User: The target is a Phytophthora protein with a Ty3 transposon capsid-like domain: MLTNAQLRAEIDRLNQAMAERTRAPTNLPKFTGKRGEDVREWLFQIENACRINGIQIEDASARLPGIAGSAMEKPASGWFLHWSSTTRSEEHTWGIFREHVLQHFEASNYQAVLREKLQRLK
The starting design is a 64-residue minibinder: SSEREQLEEALRHIARQAKFYERMTKEFLKRAKKAGASKAIIESTESDIKAFGNMYKKAMSLLQ

Backbone model:
Amino acid sequence: MLTNAQLRAEIDRLNQAMAERTRAPTNLPKFTGKRGEDVREWLFQIENACRINGIQIEDASARLPGIAGSAMEKPASGWFLHWSSTTRSEEHTWGIFREHVLQHFEASNYQAVLREKLQRLK
Amino acid sequence: SSEREQLEEALRHIARQAKFYERMTKEFLKRAKKAGASKAIIESTESDIKAFGNMYKKAMSLLQ
């Protein structure tokens, strides 16, 4: 039986080997979660990039959350790391990821849009 | 313990991903063969299928 440190090392090796074989398409659209970025448009462009590369789009996909997460940059990448660590691994699917990313970033973006509109009225 | 449980959950996630990628790559291989893909493309695709299968087996063996 391996120690926890040995098991962590084996997990890292497996994740690395998986990433090498499933490396996301180059030039994926980046998402930072900052004001003015349209998360629905970003998700659409991620799906298009995947389709072009022969990756099937379906809610049960275990691959797509990782592909999308790889295109997330600060501060959105922090949200992804937290989501990934707190969401049960059987729930790491495209449908659940998409729902949670929309729930988090659409609300935040809309509040910023309304605040900007208020400032322009002054 | 809690750390062991988290590591085991990570292994289950890896196994699930590997099986999914293996299945998806097998479907791609069928389509590539029908489309007359080159020997190089077919061999590369078969290598990926084998690698995903091996990753699945390894993750499952570590859960023993």
């Amino acid at each position: 039986m391996l120690t926890n440190a040995q098991l962590r090392a084996e997990i890292d090796r497996l994740n690395q080997a998986m990433a090498e074989r499933t490396r996301a398409p180059t030039n994926l659209p980046k998402f930072t979660g900052k004001r003015g970025e349209d998360v629905r448009e970003w998700l659409f462009q991620i799906e298009n990039a995947c389709r072009i590369n022969g990756i099937q789009i379906e809610d049960a996909s275990a691959r797509l959350p990782g592909i999308a997460g790889s295109a997330m940059e600060k501060p959105a990448s922090g949200w992804f790391l937290h989501w990934s660590s707190t969401t049960r691994s059987e729930e790491h699917t495209w449908g659940i990821f998409r729902e949670h990313v929309l729930q988090h970033f659409e609300a935040s973006n809309y509040q910023a849009v309304l605040r900007e509109k208020l400032q322009r009225l002054k | 313990s809690s750390e062991r449980e988290q590591l085991e959950e990570a292994l289950r996630h890896i196994a699930r991903q590997a099986k999914f990628y293996e299945r998806m790559t097998k479907e791609f291989l069928k389509r590539a063969k029908k489309a007359g893909a080159s020997k190089a493309i077919i061999e590369s695709t078969e290598s990926d299928i084998k690698a995903f299968g091996n990753m699945y087996k390894k993750a499952m063996s570590l859960l023993q």
How does it sit?

Advisor: Its two helices lie against the target's N-terminal helix. Binder L7, L11, I14, M55 and F52 cover a largely nonpolar stripe from target L7 to T22, while binder D48 forms a salt bridge with target R21. All structures and binding effects here come from computation, not measurement.

User: Binder R4 touches target L2, N4 and L7, A10 touches I11, and M55 touches L14, A17 and M18; R12 has no regular partner. Evaluate R4M/A10V/R12E/M55Y: better binder, worse, or equivalent?

Advisor: A worse binder, by prediction. No reliable pose emerges. Lost hydrogen bonds or crowding could be responsible, but the replacements can't be separated.

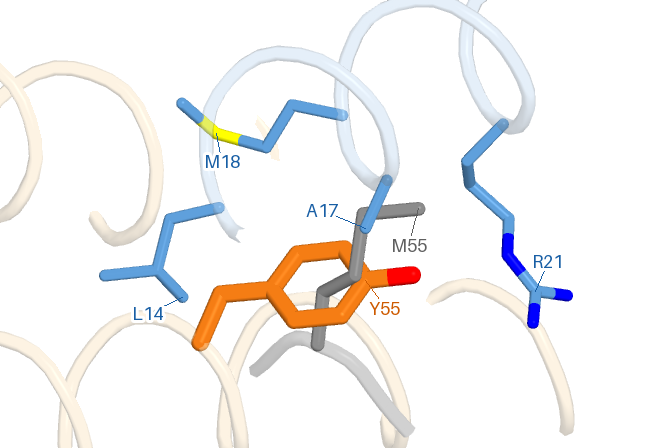
M55Y beside target L14, A17, M18 and R21, with the old side chain gray, the new one orange and the target blue. Throughout, dashed lines are the polar contacts of just the one model drawn; the text follows the consensus of the predictions, so the two can differ.

User: Binder F20 has no steady contact. Would the design bind better or worse after F20Y?

Advisor: Neither; predicted binding is similar. Y20 also finds no partner, so its hydroxyl probably adds nothing here.

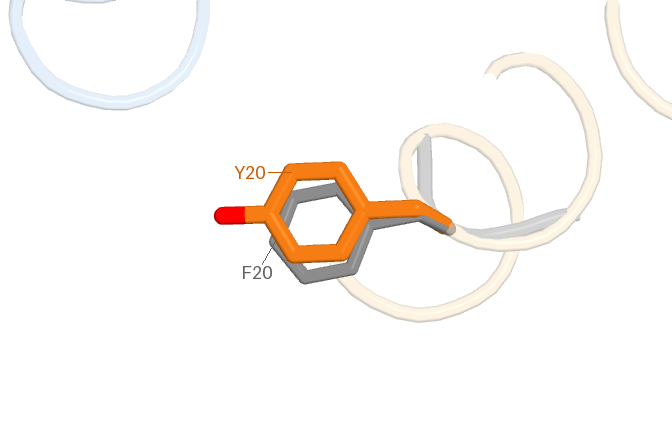
F20Y, overlaid on the new pose, with no target residue close enough to draw.

User: Binder H13 lacks a partner, and F52 rests against target R21 and T22. Rank H13L/F52R against the best design so far.

Advisor: The reference is predicted to bind more strongly. The variant's placement is uncertain. A positive charge beside target R21 is a plausible cause, though H13L may contribute.

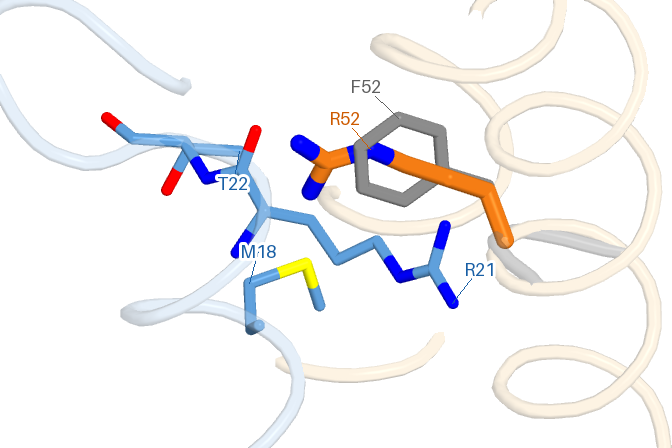
F52R, overlaid on the earlier pose, near target M18, R21 and T22.

User: Evaluate M55H, replacing the methionine against target L14, A17 and M18.

Advisor: Predicted to be worse, with no dependable pose. That nonpolar patch probably suits flexible methionine better than a rigid ring with a polar group, which would also fit the earlier M55Y variant.

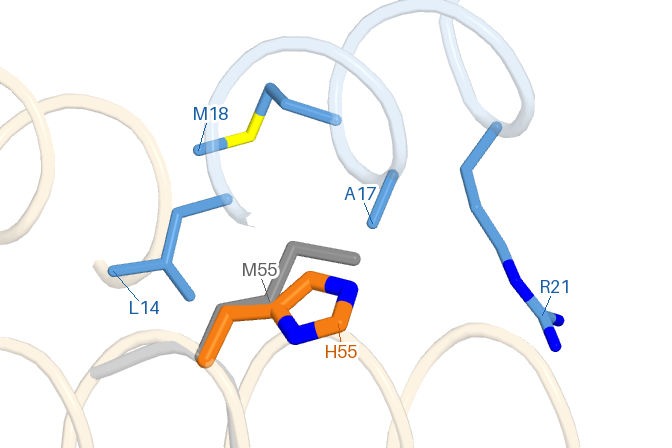
M55H, overlaid on the earlier pose, near target L14, A17, M18 and R21.

User: Binder E3 hydrogen-bonds to target N4 and forms a salt bridge with R8; R16 has no partner. Better or worse after E3T/R16K?

Advisor: Neither, in the predictions. T3 only grazes those residues and K16 stays free, suggesting the salt bridge is dispensable.

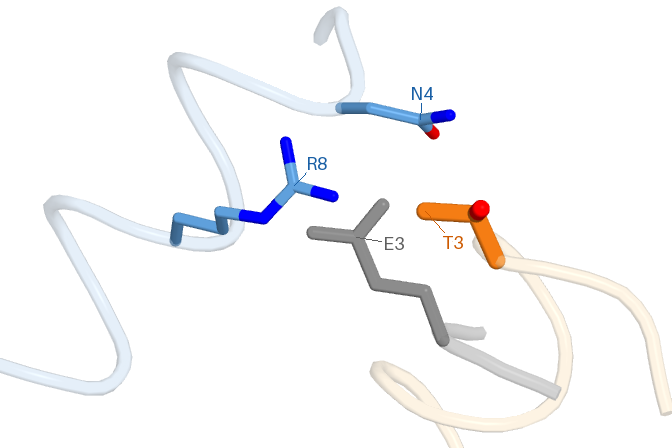
E3T beside target N4 and R8.

User: Binder L7 nestles among target N4, L7, R8 and I11, and F52 meets R21 and T22; R16 and F20 are free. How does L7V/R16Q/F20L/F52Q rank?

Advisor: The reference is expected to bind far more strongly. The variant has no trustworthy pose. Shortening L7 and making F52 polar may weaken both ends of the stripe.

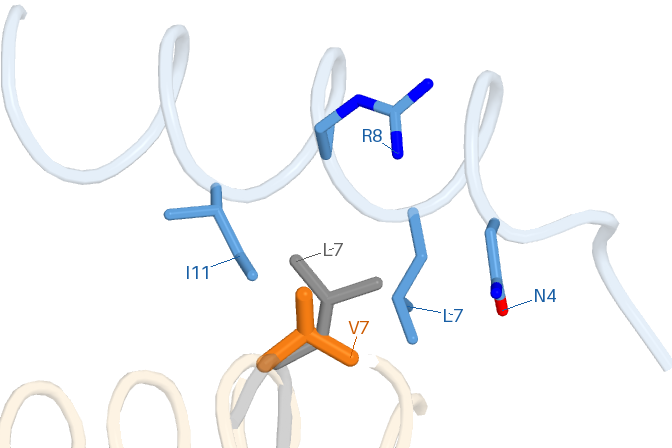
L7V, overlaid on the earlier pose, near target N4, L7, R8 and I11.

User: Evaluate E3L/L7E/L11F/F20L. Binder E3 and L7 have the contacts just described, L11 touches target L7 and I11, and F20 is free.

Advisor: A far worse binder, as modelled, without a credible pose. Burying glutamate against nonpolar side chains is probably costly, and F11 may crowd them, but neither is isolated.

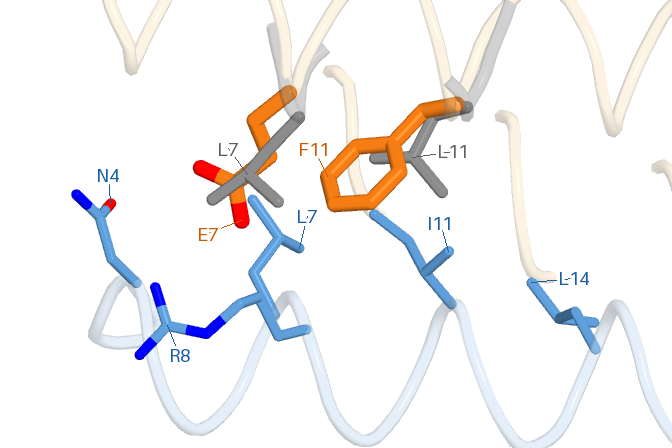
L7E and L11F, overlaid on the earlier pose, near target N4, L7, R8, I11 and L14.

User: Binder L11 touches target L7 and I11, and Q17 touches M18. Better or worse after L11V/Q17E?

Advisor: Neither; computed binding is similar. V11 keeps I11, and E17 merely brushes M18. As the pose shifts, binder A10 loses target I11 while K58 gains a salt bridge to target E10, perhaps compensating.

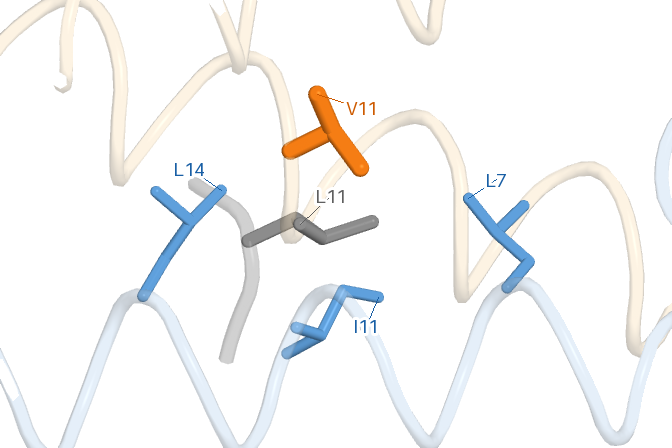
L11V beside target L7, I11 and L14.

User: Neither binder E9 nor F20 has a steady contact. Rank E9D/F20Y against the best design so far.

Advisor: They look equivalent in the predictions. The pose moves, but neither new side chain engages the target.

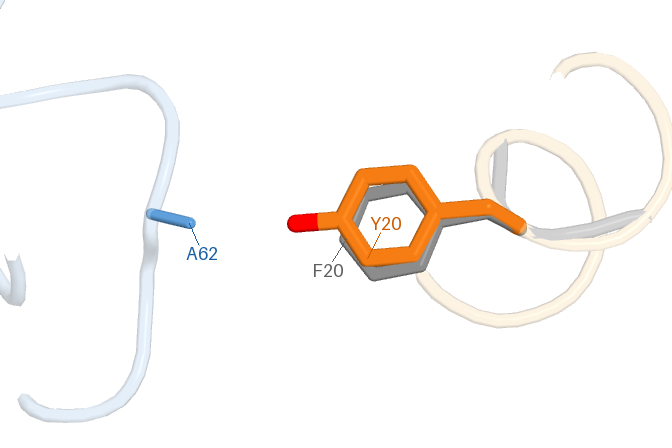
F20Y, overlaid on the new pose, near target A62.

User: Evaluate R16F, replacing an arginine with no regular partner.

Advisor: Equivalent, by prediction. In a shifted pose, F16 reaches target F80, L81 and S84, while binder H13, Q17 and F20 meet target G69, S70 and G66. These extra contacts bring no clear gain, so the starting design stays.

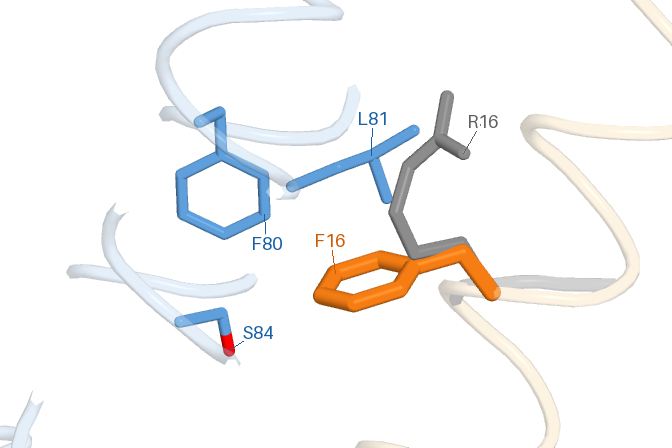
R16F, overlaid on the new pose, near target F80, L81 and S84.

User: Binder Q17 touches target M18, M24 grazes target I55, and H13 and F20 are free. Better or worse after H13R/Q17L/F20Y/M24R?

Advisor: Better, the predictions say, and this becomes the best design so far. The pose shifts, yet L17 only skims M18 and the others have no steady partners. The contacts don't explain the gain.

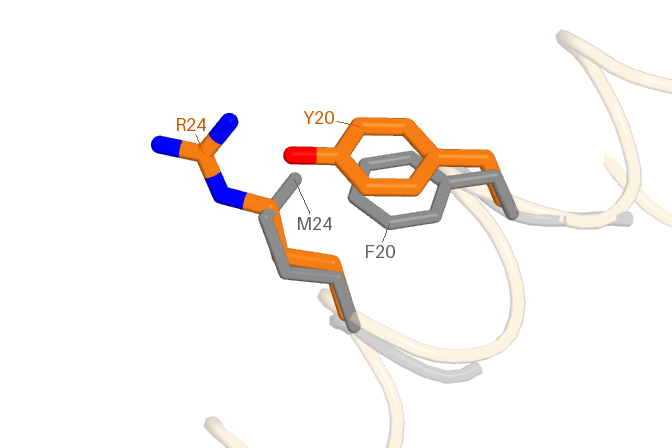
F20Y and M24R, overlaid on the new pose, with no target residue close enough to draw.

User: In that design, binder R16 and A40 make no lasting contact. How does R16F/A40G rank against it?

Advisor: The variant is predicted to be stronger and is carried forward. F16 lies against target F80 and L81, a nonpolar patch suited to an aromatic ring; G40 remains free. R16F alone made no clear difference earlier, so its value may depend on the previous step's replacements, or A40G may contribute.

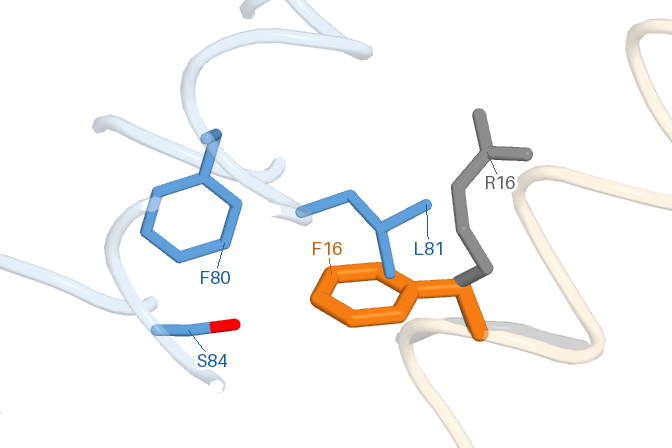
R16F, overlaid on the new pose, near target F80, L81 and S84.

User: Binder F52 now touches target M18, R21 and T22. Evaluate F52R alone.

Advisor: A far worse binder, by prediction. R52 touches R21 and hydrogen-bonds to its backbone, but loses M18 and T22, and binder S47 loses its hydrogen bond to R21. This site seems to favor a nonpolar ring, consistent with the earlier arginine and glutamine variants.

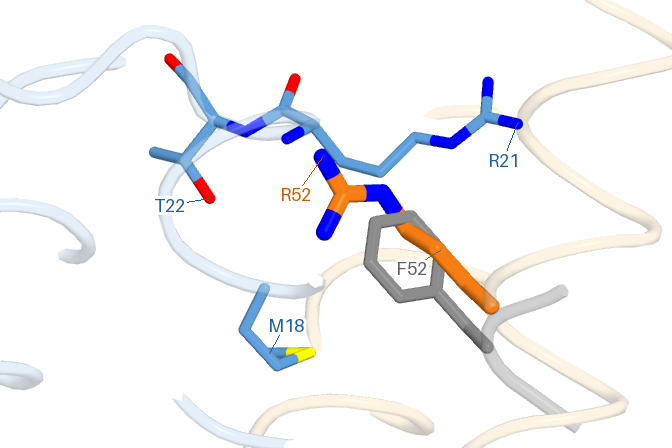
F52R beside target M18, R21 and T22.

User: Binder R13 now hydrogen-bonds to the backbone of target S70, close to the like-charged K30. Y20 touches target F80 and S84 and hydrogen-bonds to H92. Better or worse after R13D/Y20F?

Advisor: Worse, as modelled. D13 finds no partner, and F20 keeps only S84. Binder F16 also loses target F80, and R24 loses H92. The arginine and the hydroxyl may help anchor this second patch, though their shares are unknown.

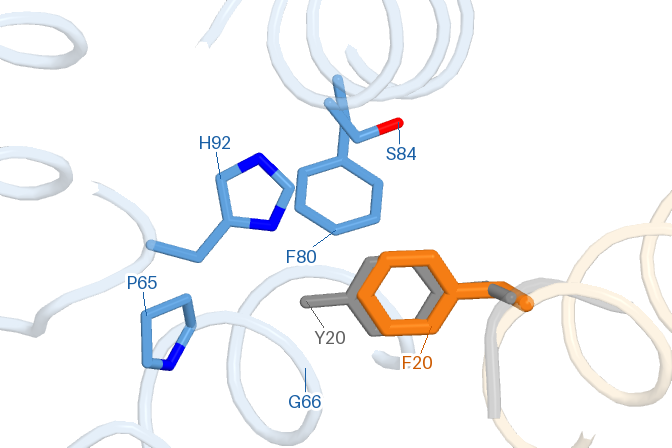
Y20F near target P65, G66, F80, S84 and H92.

User: Binder E3 still pairs with target N4 and R8. Rank E3L against the best design so far.

Advisor: Their predicted binding is equivalent. L3 touches N4 without the hydrogen bond or salt bridge, again suggesting that these peripheral bonds add little.

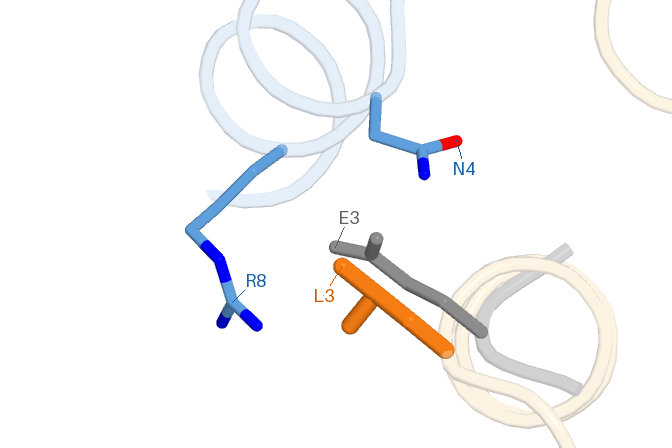
E3L beside target N4 and R8.

User: Binder Y21 touches target M18, T22 and G66, and hydrogen-bonds to the G66 backbone. Evaluate Y21F.

Advisor: A far better binder, by prediction, and it is kept. F21 retains all those neighbors without the hydrogen bond. Binder L17 settles against target M18, F52 loses it, and R24 shifts a hydrogen bond from the target's H92 toward S89. The hydroxyl may have cost more to bury than its bond repaid.

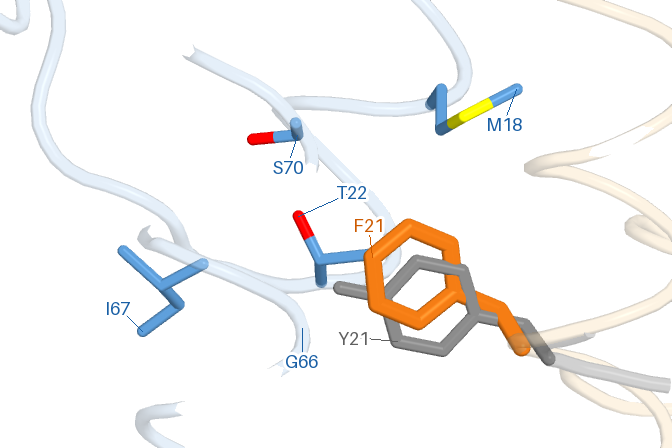
Y21F among target M18, T22, G66, I67 and S70.

User: Binder E3 pairs with target N4 and R8, and K58 leans on target L14. Better or worse after E3R/K58E?

Advisor: Neither; expected binding is similar, so neither replacement is kept. R3 just brushes N4, while E58 keeps L14 and forms a salt bridge with target R13. The exchanged bridges may cancel, or both may matter little.

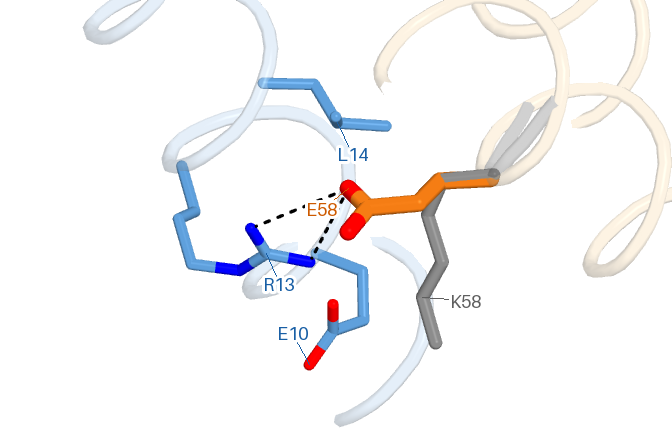
K58E beside target E10, R13 and L14.

User: Which design is best overall?

Advisor: The one carrying H13R/R16F/Q17L/F20Y/Y21F/M24R/A40G, predicted to bind far better than the start, with a confidently modelled interface: SSEREQLEEALRRIAFLAKYFERRTKEFLKRAKKAGASKGIIESTESDIKAFGNMYKKAMSLLQ

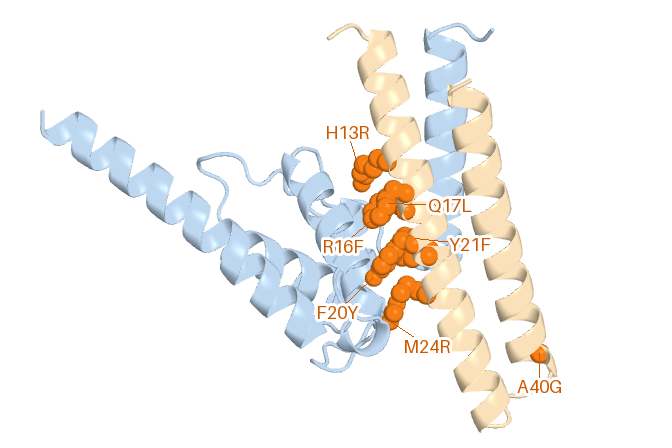
The final complex, with the target pale blue, the binder pale orange and side chains that differ from the start as orange spheres.

User: What does this target want from a binder?

Advisor: The predictions favor nonpolar cover along its N-terminal helix: binder L7 against target L7 and I11, M55 against L14, A17 and M18, F52 against R21 and T22, and F21 against M18, T22 and G66. Binder I14 and D48 also sit at this interface, but are never varied.

They also favor reaching a second patch, with binder F16 on target F80 and L81, Y20 and R24 hydrogen-bonding around H92 and S89, and R13 bonding to the backbone of S70 and M72. That evidence comes from combined replacements.

Binder position 3 tolerates varied side chains, and position 11 appears to accept valine. The predictions argue against arginine at 52, histidine at 55 and a hydroxyl on the ring at 21, and less directly against a shorter or charged residue at 7.